Substitutions in an antibody Fv against a Halomonas DUF2383 protein

The target is a DUF2383 domain-containing protein from Halomonas: MTVDEHQRVIDELQAVLDDTRSTMERFEATGMDEQMPEDYEKLLVILDDAVTQQRGQVMAMLDQA

The starting Fv, with VH and VL each numbered sequentially: VH: EVQLVQSGAEVKKPGSSVKVSCKASGYLFRYYNIHWVRQAPGQGLEWIGEIDPDDGDRKYNQKFKDRATLTVDKSTSTAYMELSSLRSEDTAVYYCARSHYVTISKHFAVWGQGTLVTVSS VL: DIQMTQSPSSVSASVGDRVTITCKASQSVDDDLAWYQQKPGKSPKLLIYKGSILASGVPSRFSDSGSGTDFTLTISSLQPEDFATYFCQQVDSSPYTFGGGTKVEIK

Here is the predicted structure of the unmutated complex.
Amino acid sequence: MTVDEHQRVIDELQAVLDDTRSTMERFEATGMDEQMPEDYEKLLVILDDAVTQQRGQVMAMLDQA
Amino acid sequence: EVQLVQSGAEVKKPGSSVKVSCKASGYLFRYYNIHWVRQAPGQGLEWIGEIDPDDGDRKYNQKFKDRATLTVDKSTSTAYMELSSLRSEDTAVYYCARSHYVTISKHFAVWGQGTLVTVSS
Amino acid sequence: DIQMTQSPSSVSASVGDRVTITCKASQSVDDDLAWYQQKPGKSPKLLIYKGSILASGVPSRFSDSGSGTDFTLTISSLQPEDFATYFCQQVDSSPYTFGGGTKVEIK
């Protein structure tokens, strides 16, 4: 992959991260993290996966520099 | 750019089936749910169902549960909606739409262009 | 299923008019409501979600008020590009039902 292709995937993952963090903040502010624990767990899994994928893309992009 | 591009218009006979495709691009397909909505000519919008592309989990409107099948192909970032036992009242524009990934709070920010399915004898 | 009753079914208005459209749910949907605009031959376009948040690029003349069962979409000063059909949708519980639509026409 080129540097530009890595950056595009990084930007797409950032959108996932932003959406997930915003949703988690709303869950926590309203107590839905306790009332809907399965949905909150899905948010945590998605957050962890997207962070891991983004780090991998950054590392791969830097190795090409 | 985030896009959903649907397959072309279909003309079908009553009793047959139709399979509409919805190809996603510009975003990571497995992180967002795909919904299917239809609109009969001059009518309102009717939700058919949704699919989570990551695990294949599906929810259907009870009205369509016995006739609609939602699938995904993760390798091509493509969602499919199949509707069987077609009737004339199934004539409609069929849309795919993307929602946020949390099942309890959804809105459809990105829509496909629509696929006209005409059922006539 | 949660029924979404939208009124009026149509409204004739002039450029510059204030237009209000109501949407009533058969049971509480909290703030899990979205509004869409649809022009002839086009896909619906998201205007407002979560009962109050404007979608990206949507003009501030669009607003929403309400929660629970009663929601109102307001266009504060109607523009030529706003002549369209508007739909509400509850996204609280499956099936995610739509209102019947409100057609905003040139007077």

All structures and binding effects here are computed predictions that still await testing by experiment.

Trial 1 makes VH L28G in CDR-H1, where the leucine lies against target Glu12 and Leu13. Predicted affinity increases over the starting design, and this variant becomes the incumbent. VH Gly28 only grazes target Glu12 and Val16, and VH Tyr32 loses its contact with Val16. Lost packing does not explain a gain, but the loop may sit more comfortably without a side chain here.

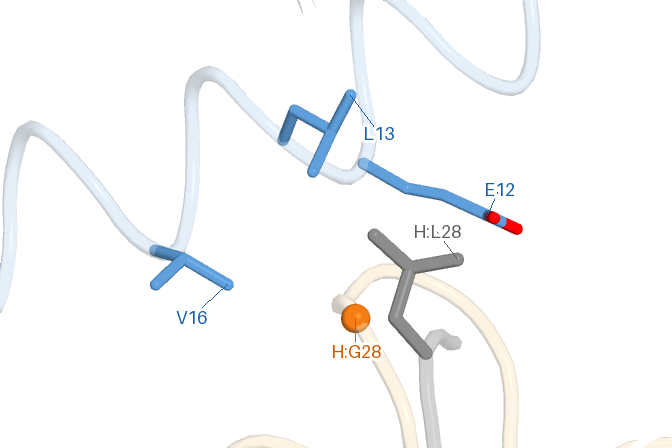
VH L28G beside target Glu12, Leu13 and Val16, with the old side chain gray, the new one orange and target residues blue. Throughout, dashed lines are the polar contacts of just the one model drawn; the discussion ignores those that don't recur across predictions.

Trial 2 makes VL D30G in CDR-L1, replacing an aspartate with no stable target contact. The substitution is predicted to be tolerated, with no clear gain, so the incumbent stays. Glycine does not engage the target either, which suggests that this position contributes little.

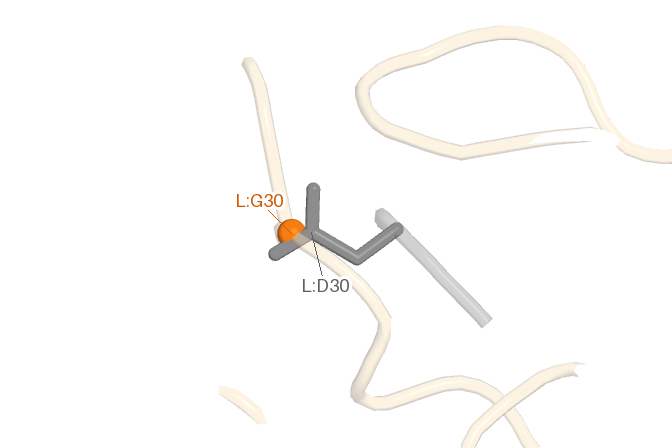
VL D30G, with no target residue near enough to draw.

Trial 3 makes VH N33P in CDR-H1, where the asparagine has no lasting contact with the target. The variant is predicted to bind much more tightly and becomes the incumbent. Proline also lacks a lasting contact, so direct interactions do not account for the gain. Its ring restricts the backbone and may hold the loop in a shape suited to binding.

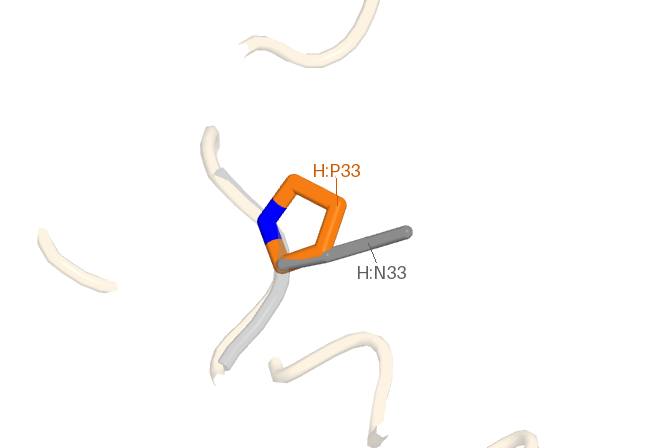
VH N33P, with no target residue within drawing distance.

Trial 4 combines VH G26H in CDR-H1 with VH Y101S in CDR-H3. The glycine brushes target Glu12 and Ala15, while the tyrosine hydrogen-bonds to target Thr20 and rests on Lys42, Leu43 and Ile46. Predicted affinity decreases sharply, and the incumbent stays. The variant cannot be placed reliably on the target, so its contacts are unknown. Loss of the aromatic ring is a plausible cause, though this trial cannot separate the substitutions.

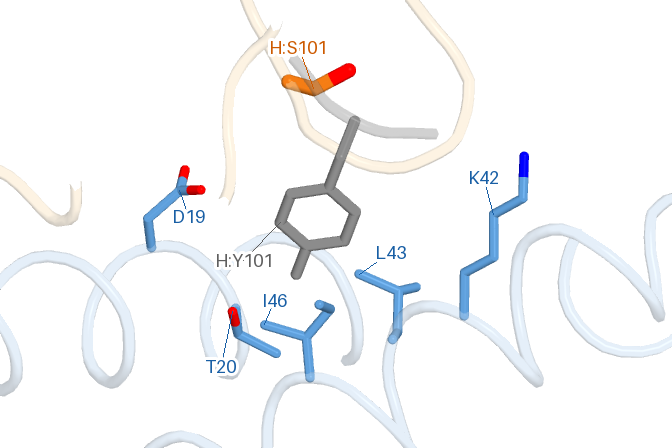
VH Y101S, with the variant laid onto the incumbent's pose near target Asp19, Thr20, Lys42, Leu43 and Ile46.

Trial 5 makes VH T103Y in CDR-H3. The threonine sits against target Asp39 and hydrogen-bonds to it through both backbone and side chain. The substitution is predicted to be damaging and is dropped. Tyrosine keeps the backbone bond and reaches target Met36, but gives up the side-chain bond and packing with Asp39. The shorter threonine probably puts its hydroxyl at a better distance from that carboxylate.

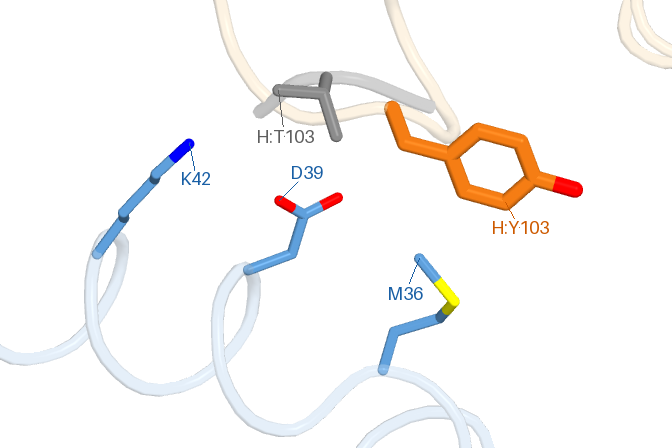
VH T103Y with target Met36, Asp39 and Lys42.

Trial 6 makes VH D57E in CDR-H2, at an aspartate that does not consistently touch the target. The variant is predicted to bind more weakly, and the incumbent stays. Glutamate keeps the charge, adds a methylene and likewise finds no steady partner, so the contacts leave this loss unexplained.

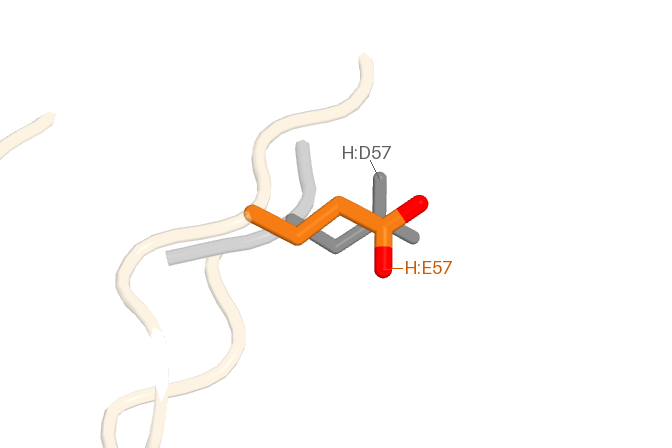
VH D57E, with no target residue close enough to show.

Trial 7 pairs VH G26D in CDR-H1 with VH D54F in CDR-H2. The glycine lightly touches target Glu12 and Ala15, and the aspartate has no stable target contact. The pair is predicted to be advantageous, and both substitutions pass into the incumbent.

VH Phe54 now lies across target Val45, Ile46 and Asp49, while VH Asp26 only grazes target Glu12. Next to it, VH Tyr27 gains packing against target Val9 and Leu13 and a backbone hydrogen bond to Glu12. In exchange, VH Gly28 loses a backbone bond with target Glu12, VH Arg30 its salt bridge to Asp49, and VH Tyr32 its packing against Asp19. Covering a hydrophobic patch with phenylalanine and resettling CDR-H1 could both help, so neither substitution can take the credit alone.

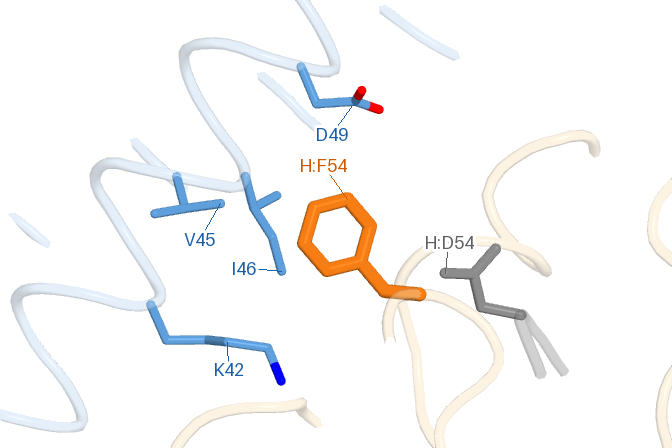
VH D54F with target Lys42, Val45, Ile46 and Asp49.

Trial 8 combines VH Y32K in CDR-H1 with VH F54K in CDR-H2. The tyrosine hydrogen-bonds to target Asp19, and the phenylalanine covers target Val45, Ile46 and Asp49. Predicted affinity decreases greatly, and neither substitution is kept. No dependable binding geometry emerges. Flexible, charged lysines may be poor replacements for rings on this partly hydrophobic surface, despite the nearby acids, but their separate effects are unknown.

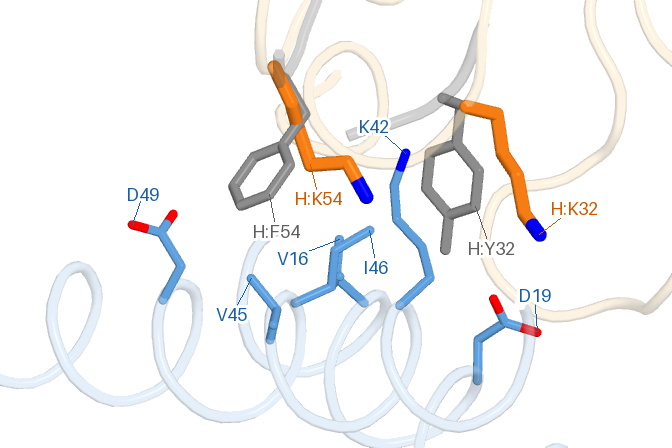
VH F54K and Y32K, with the variant laid onto the incumbent's pose near target Val16, Asp19, Lys42, Val45, Ile46 and Asp49.

Trial 9 makes VH Y101S alone, replacing the tyrosine that bonds to target Thr20 and rests on Lys42, Leu43 and Ile46. The variant is predicted to bind far more weakly and is set aside. Serine only skims target Asp19 and Thr23. VH Val102 moves from target Phe27 and Asp39 to Asp19 and Thr20, and VH His100 loses its hydrogen bond to Asp19. The tyrosine appears to anchor CDR-H3, and its loss could by itself account for trial 4.

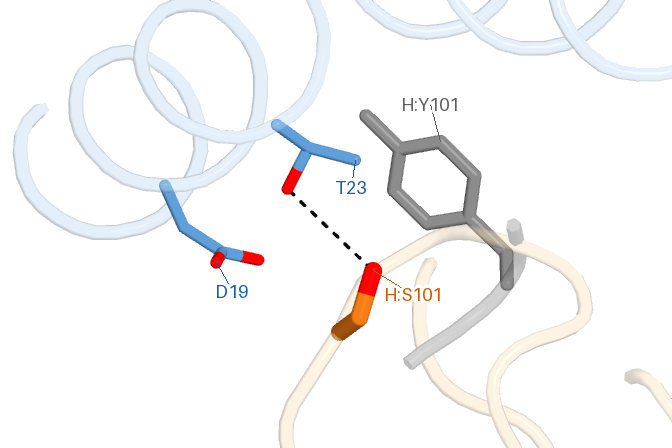
VH Y101S near target Asp19 and Thr23, with the incumbent laid onto the new pose.

Trial 10 makes VH G28K in CDR-H1, where glycine just brushes target Val16. Predicted affinity decreases, so glycine stays. Lysine lies against target Glu12, Leu13 and Val16, and VH Arg30 regains its salt bridge to target Asp49. However, VH Tyr27 loses its hold on target Val9, Glu12 and Leu13, and VH Asp26 approaches the like charge of Glu12. Both leucine and lysine fare worse than glycine here, suggesting that a long side chain interferes with how the loop settles.

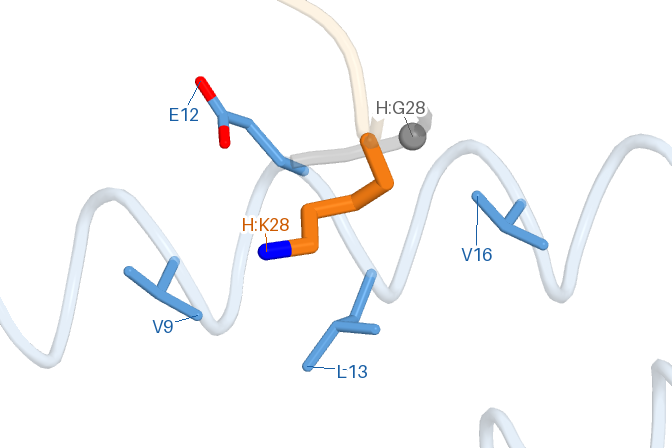
VH G28K with target Val9, Glu12, Leu13 and Val16.

Trial 11 makes VH Y101G, removing the side chain that spans target Thr20, Lys42, Leu43 and Ile46. This is predicted to be severely damaging, and the incumbent stays. Glycine has no steady contact, VH Val102 leaves target Phe27 and Asp39, and VH Thr103 loses its backbone bond to Asp39. Although VH Tyr32 gains contact with target Val16, CDR-H3 again seems to slip without its tyrosine.

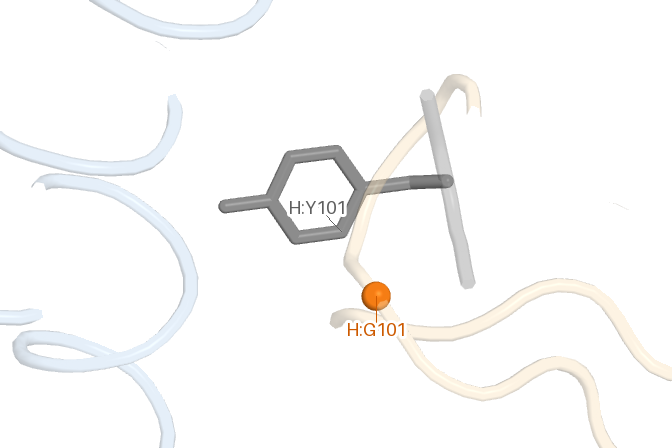
VH Y101G, with the incumbent laid onto the new pose and no target residue near enough to draw.

Trial 12 pairs VH F54L in CDR-H2 with VH I104F in CDR-H3. The phenylalanine covers target Val45, Ile46 and Asp49, and the isoleucine leans on target Phe27. Predicted affinity decreases steeply, and the pair is dropped. VH Leu54 scarcely reaches the same patch, while VH Phe104 meets target Met32 and Met36 instead of Phe27. VH Tyr27 gains contact with target Gln53, and VH Thr103 loses packing against target Asp39. Both substitutions stay hydrophobic, so shape probably matters at one or both sites.

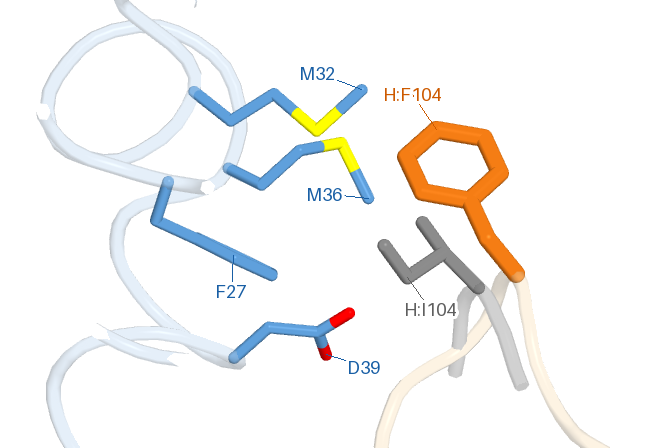
VH I104F with target Phe27, Met32, Met36 and Asp39.

Trial 13 combines VH D55E in CDR-H2 with VH V102Y in CDR-H3. The aspartate forms a salt bridge with target Lys42, and the valine nestles against target Phe27, Asp39 and Leu43. The variant is predicted to bind much more weakly and is not kept. VH Glu55 only grazes target Lys42, and VH Tyr102 only grazes target Ile46. VH Tyr101 loses target Thr20 and Leu43, and VH Thr103 loses a hydrogen bond to Asp39. The larger ring may push CDR-H3 out of place, though the lost salt bridge could also contribute.

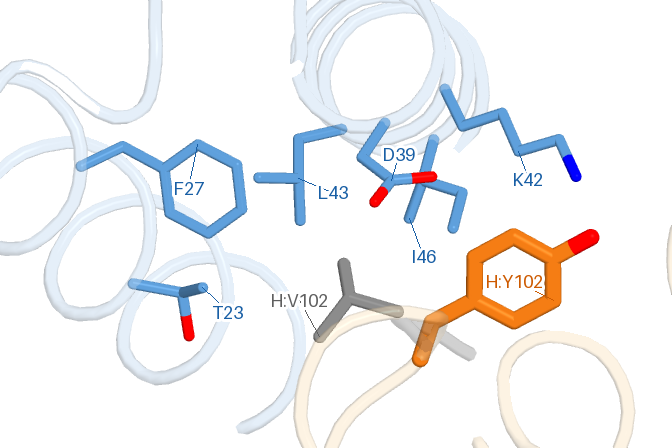
VH V102Y with target Thr23, Phe27, Asp39, Lys42, Leu43 and Ile46.

Trial 14 makes VH Y27L in CDR-H1. The tyrosine lies against target Val9 and Leu13, with its backbone bonded to Glu12. The substitution is predicted to be strongly damaging, so the incumbent stays. Leucine keeps the Val9 contact and the backbone bond but loses Leu13. A broad ring probably covers this nonpolar patch better, although the contact change is modest for so large an effect.

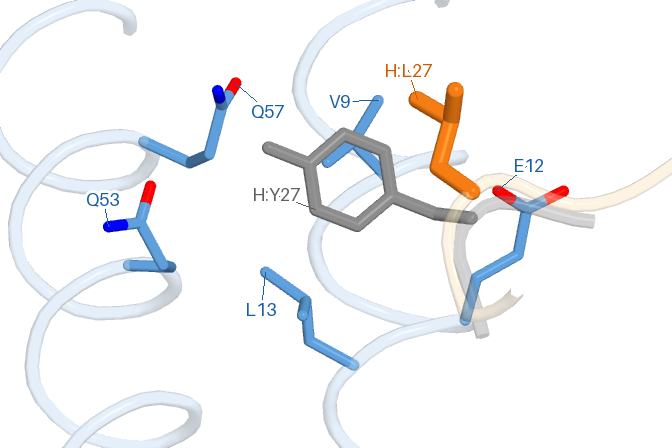
VH Y27L with target Val9, Glu12, Leu13, Gln53 and Gln57.

Trial 15 makes VH I104T in CDR-H3, where isoleucine touches target Phe27. Predicted affinity is essentially unchanged, and the incumbent keeps its isoleucine. Threonine rests against target Met36 instead, suggesting that a smaller beta-branched residue can trade one contact for another at little cost.

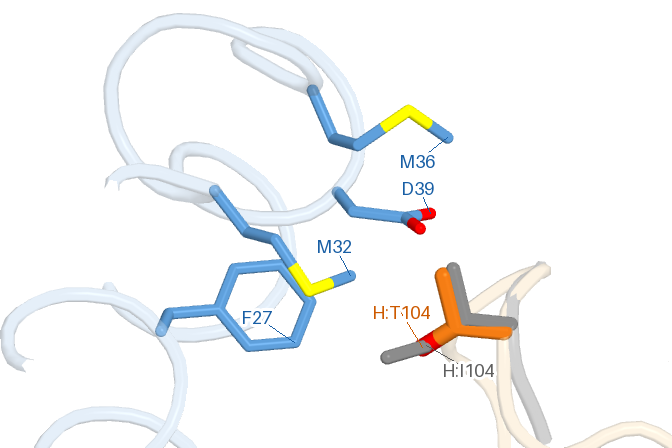
VH I104T with target Phe27, Met32, Met36 and Asp39.

Trial 16 makes VH D52E in CDR-H2, at an aspartate salt-bridged to target Lys42. The substitution is predicted to be tolerated but does not displace the incumbent. Glutamate keeps the bridge, while VH Asp55 loses its own to the same lysine. VH Arg30 gains a salt bridge to target Asp49 and contact with Gln53, and VH Tyr31 bonds to the backbone of target Ala50. These gains and losses may roughly cancel.

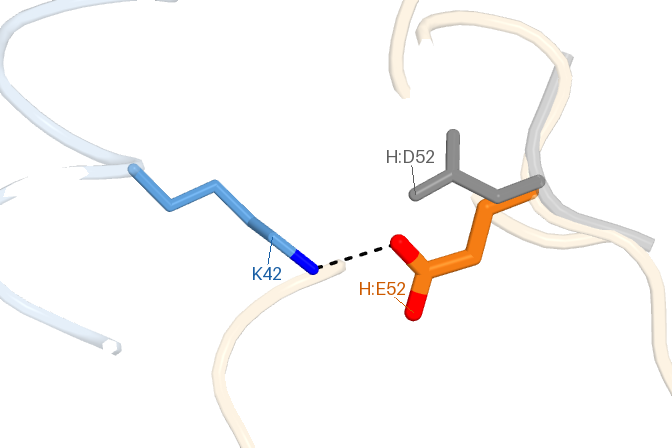
VH D52E with target Lys42.

Trial 17 pairs VH Y31F in CDR-H1 with VH Y101A in CDR-H3. VH Tyr31 contacts target Leu13, Val16, Ile46, Asp49 and Ala50 and hydrogen-bonds to Asp49. VH Tyr101 bonds to target Thr20 and rests on Lys42, Leu43 and Ile46. Predicted affinity decreases sharply, and the incumbent stays. Phenylalanine preserves the packing but not the hydrogen bond, while alanine retains only Lys42. The other substitutions at VH position 101 make alanine the likelier cause, and the cost of Y31F alone is unknown.

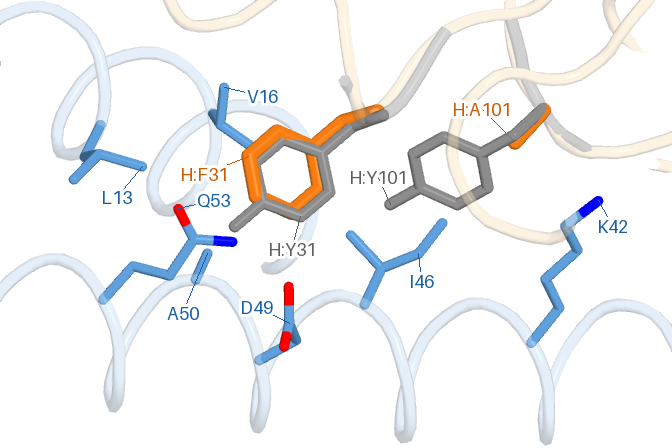
VH Y31F and Y101A with target Leu13, Val16, Lys42, Ile46, Asp49, Ala50 and Gln53.

The best design overall is the incumbent from trial 7. It carries VH G26D, L28G, N33P and D54F with VL unchanged, and is predicted to bind much more tightly than the start, through a confidently modelled interface.

Its sequence is: VH: EVQLVQSGAEVKKPGSSVKVSCKASDYGFRYYPIHWVRQAPGQGLEWIGEIDPFDGDRKYNQKFKDRATLTVDKSTSTAYMELSSLRSEDTAVYYCARSHYVTISKHFAVWGQGTLVTVSS VL: DIQMTQSPSSVSASVGDRVTITCKASQSVDDDLAWYQQKPGKSPKLLIYKGSILASGVPSRFSDSGSGTDFTLTISSLQPEDFATYFCQQVDSSPYTFGGGTKVEIK

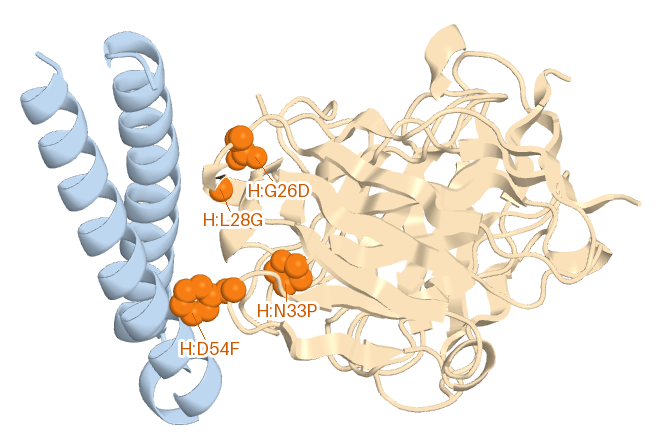
The whole final complex, with the target pale blue, the binder pale orange and side chains that differ from the start as orange spheres.

The predictions favor a binder that lays VH aromatic rings on the target's helices and places polar partners around them. The clearest requirement is VH Tyr101, which links target Thr20 to Lys42, Leu43 and Ile46. VH Tyr27 covers target Val9 and Leu13, while VH Tyr31 and Phe54 gather around target Ile46 and Asp49, though these last two are never changed in isolation. Beside Tyr101, the modelled interface suits a compact VH Val102 against target Phe27 and Leu43, and the short hydroxyl side chain of VH Thr103 against target Asp39. Acids at VH positions 52 and 55 meet target Lys42, and VH Tyr32 and His100 hydrogen-bond to target Asp19. In CDR-H1, glycine at 28 and proline at 33 are favored, probably for loop shape.

The predictions disfavor small residues at VH 101, leucine at VH 27, long side chains at VH 28, tyrosine at VH 103 and, for unclear reasons, glutamate at VH 57. Paired substitutions also caution against lysines at VH 32 and 54 and large rings at VH 102 and 104. VH D52E, VH I104T and VL D30G offer room for variation with little predicted change in affinity.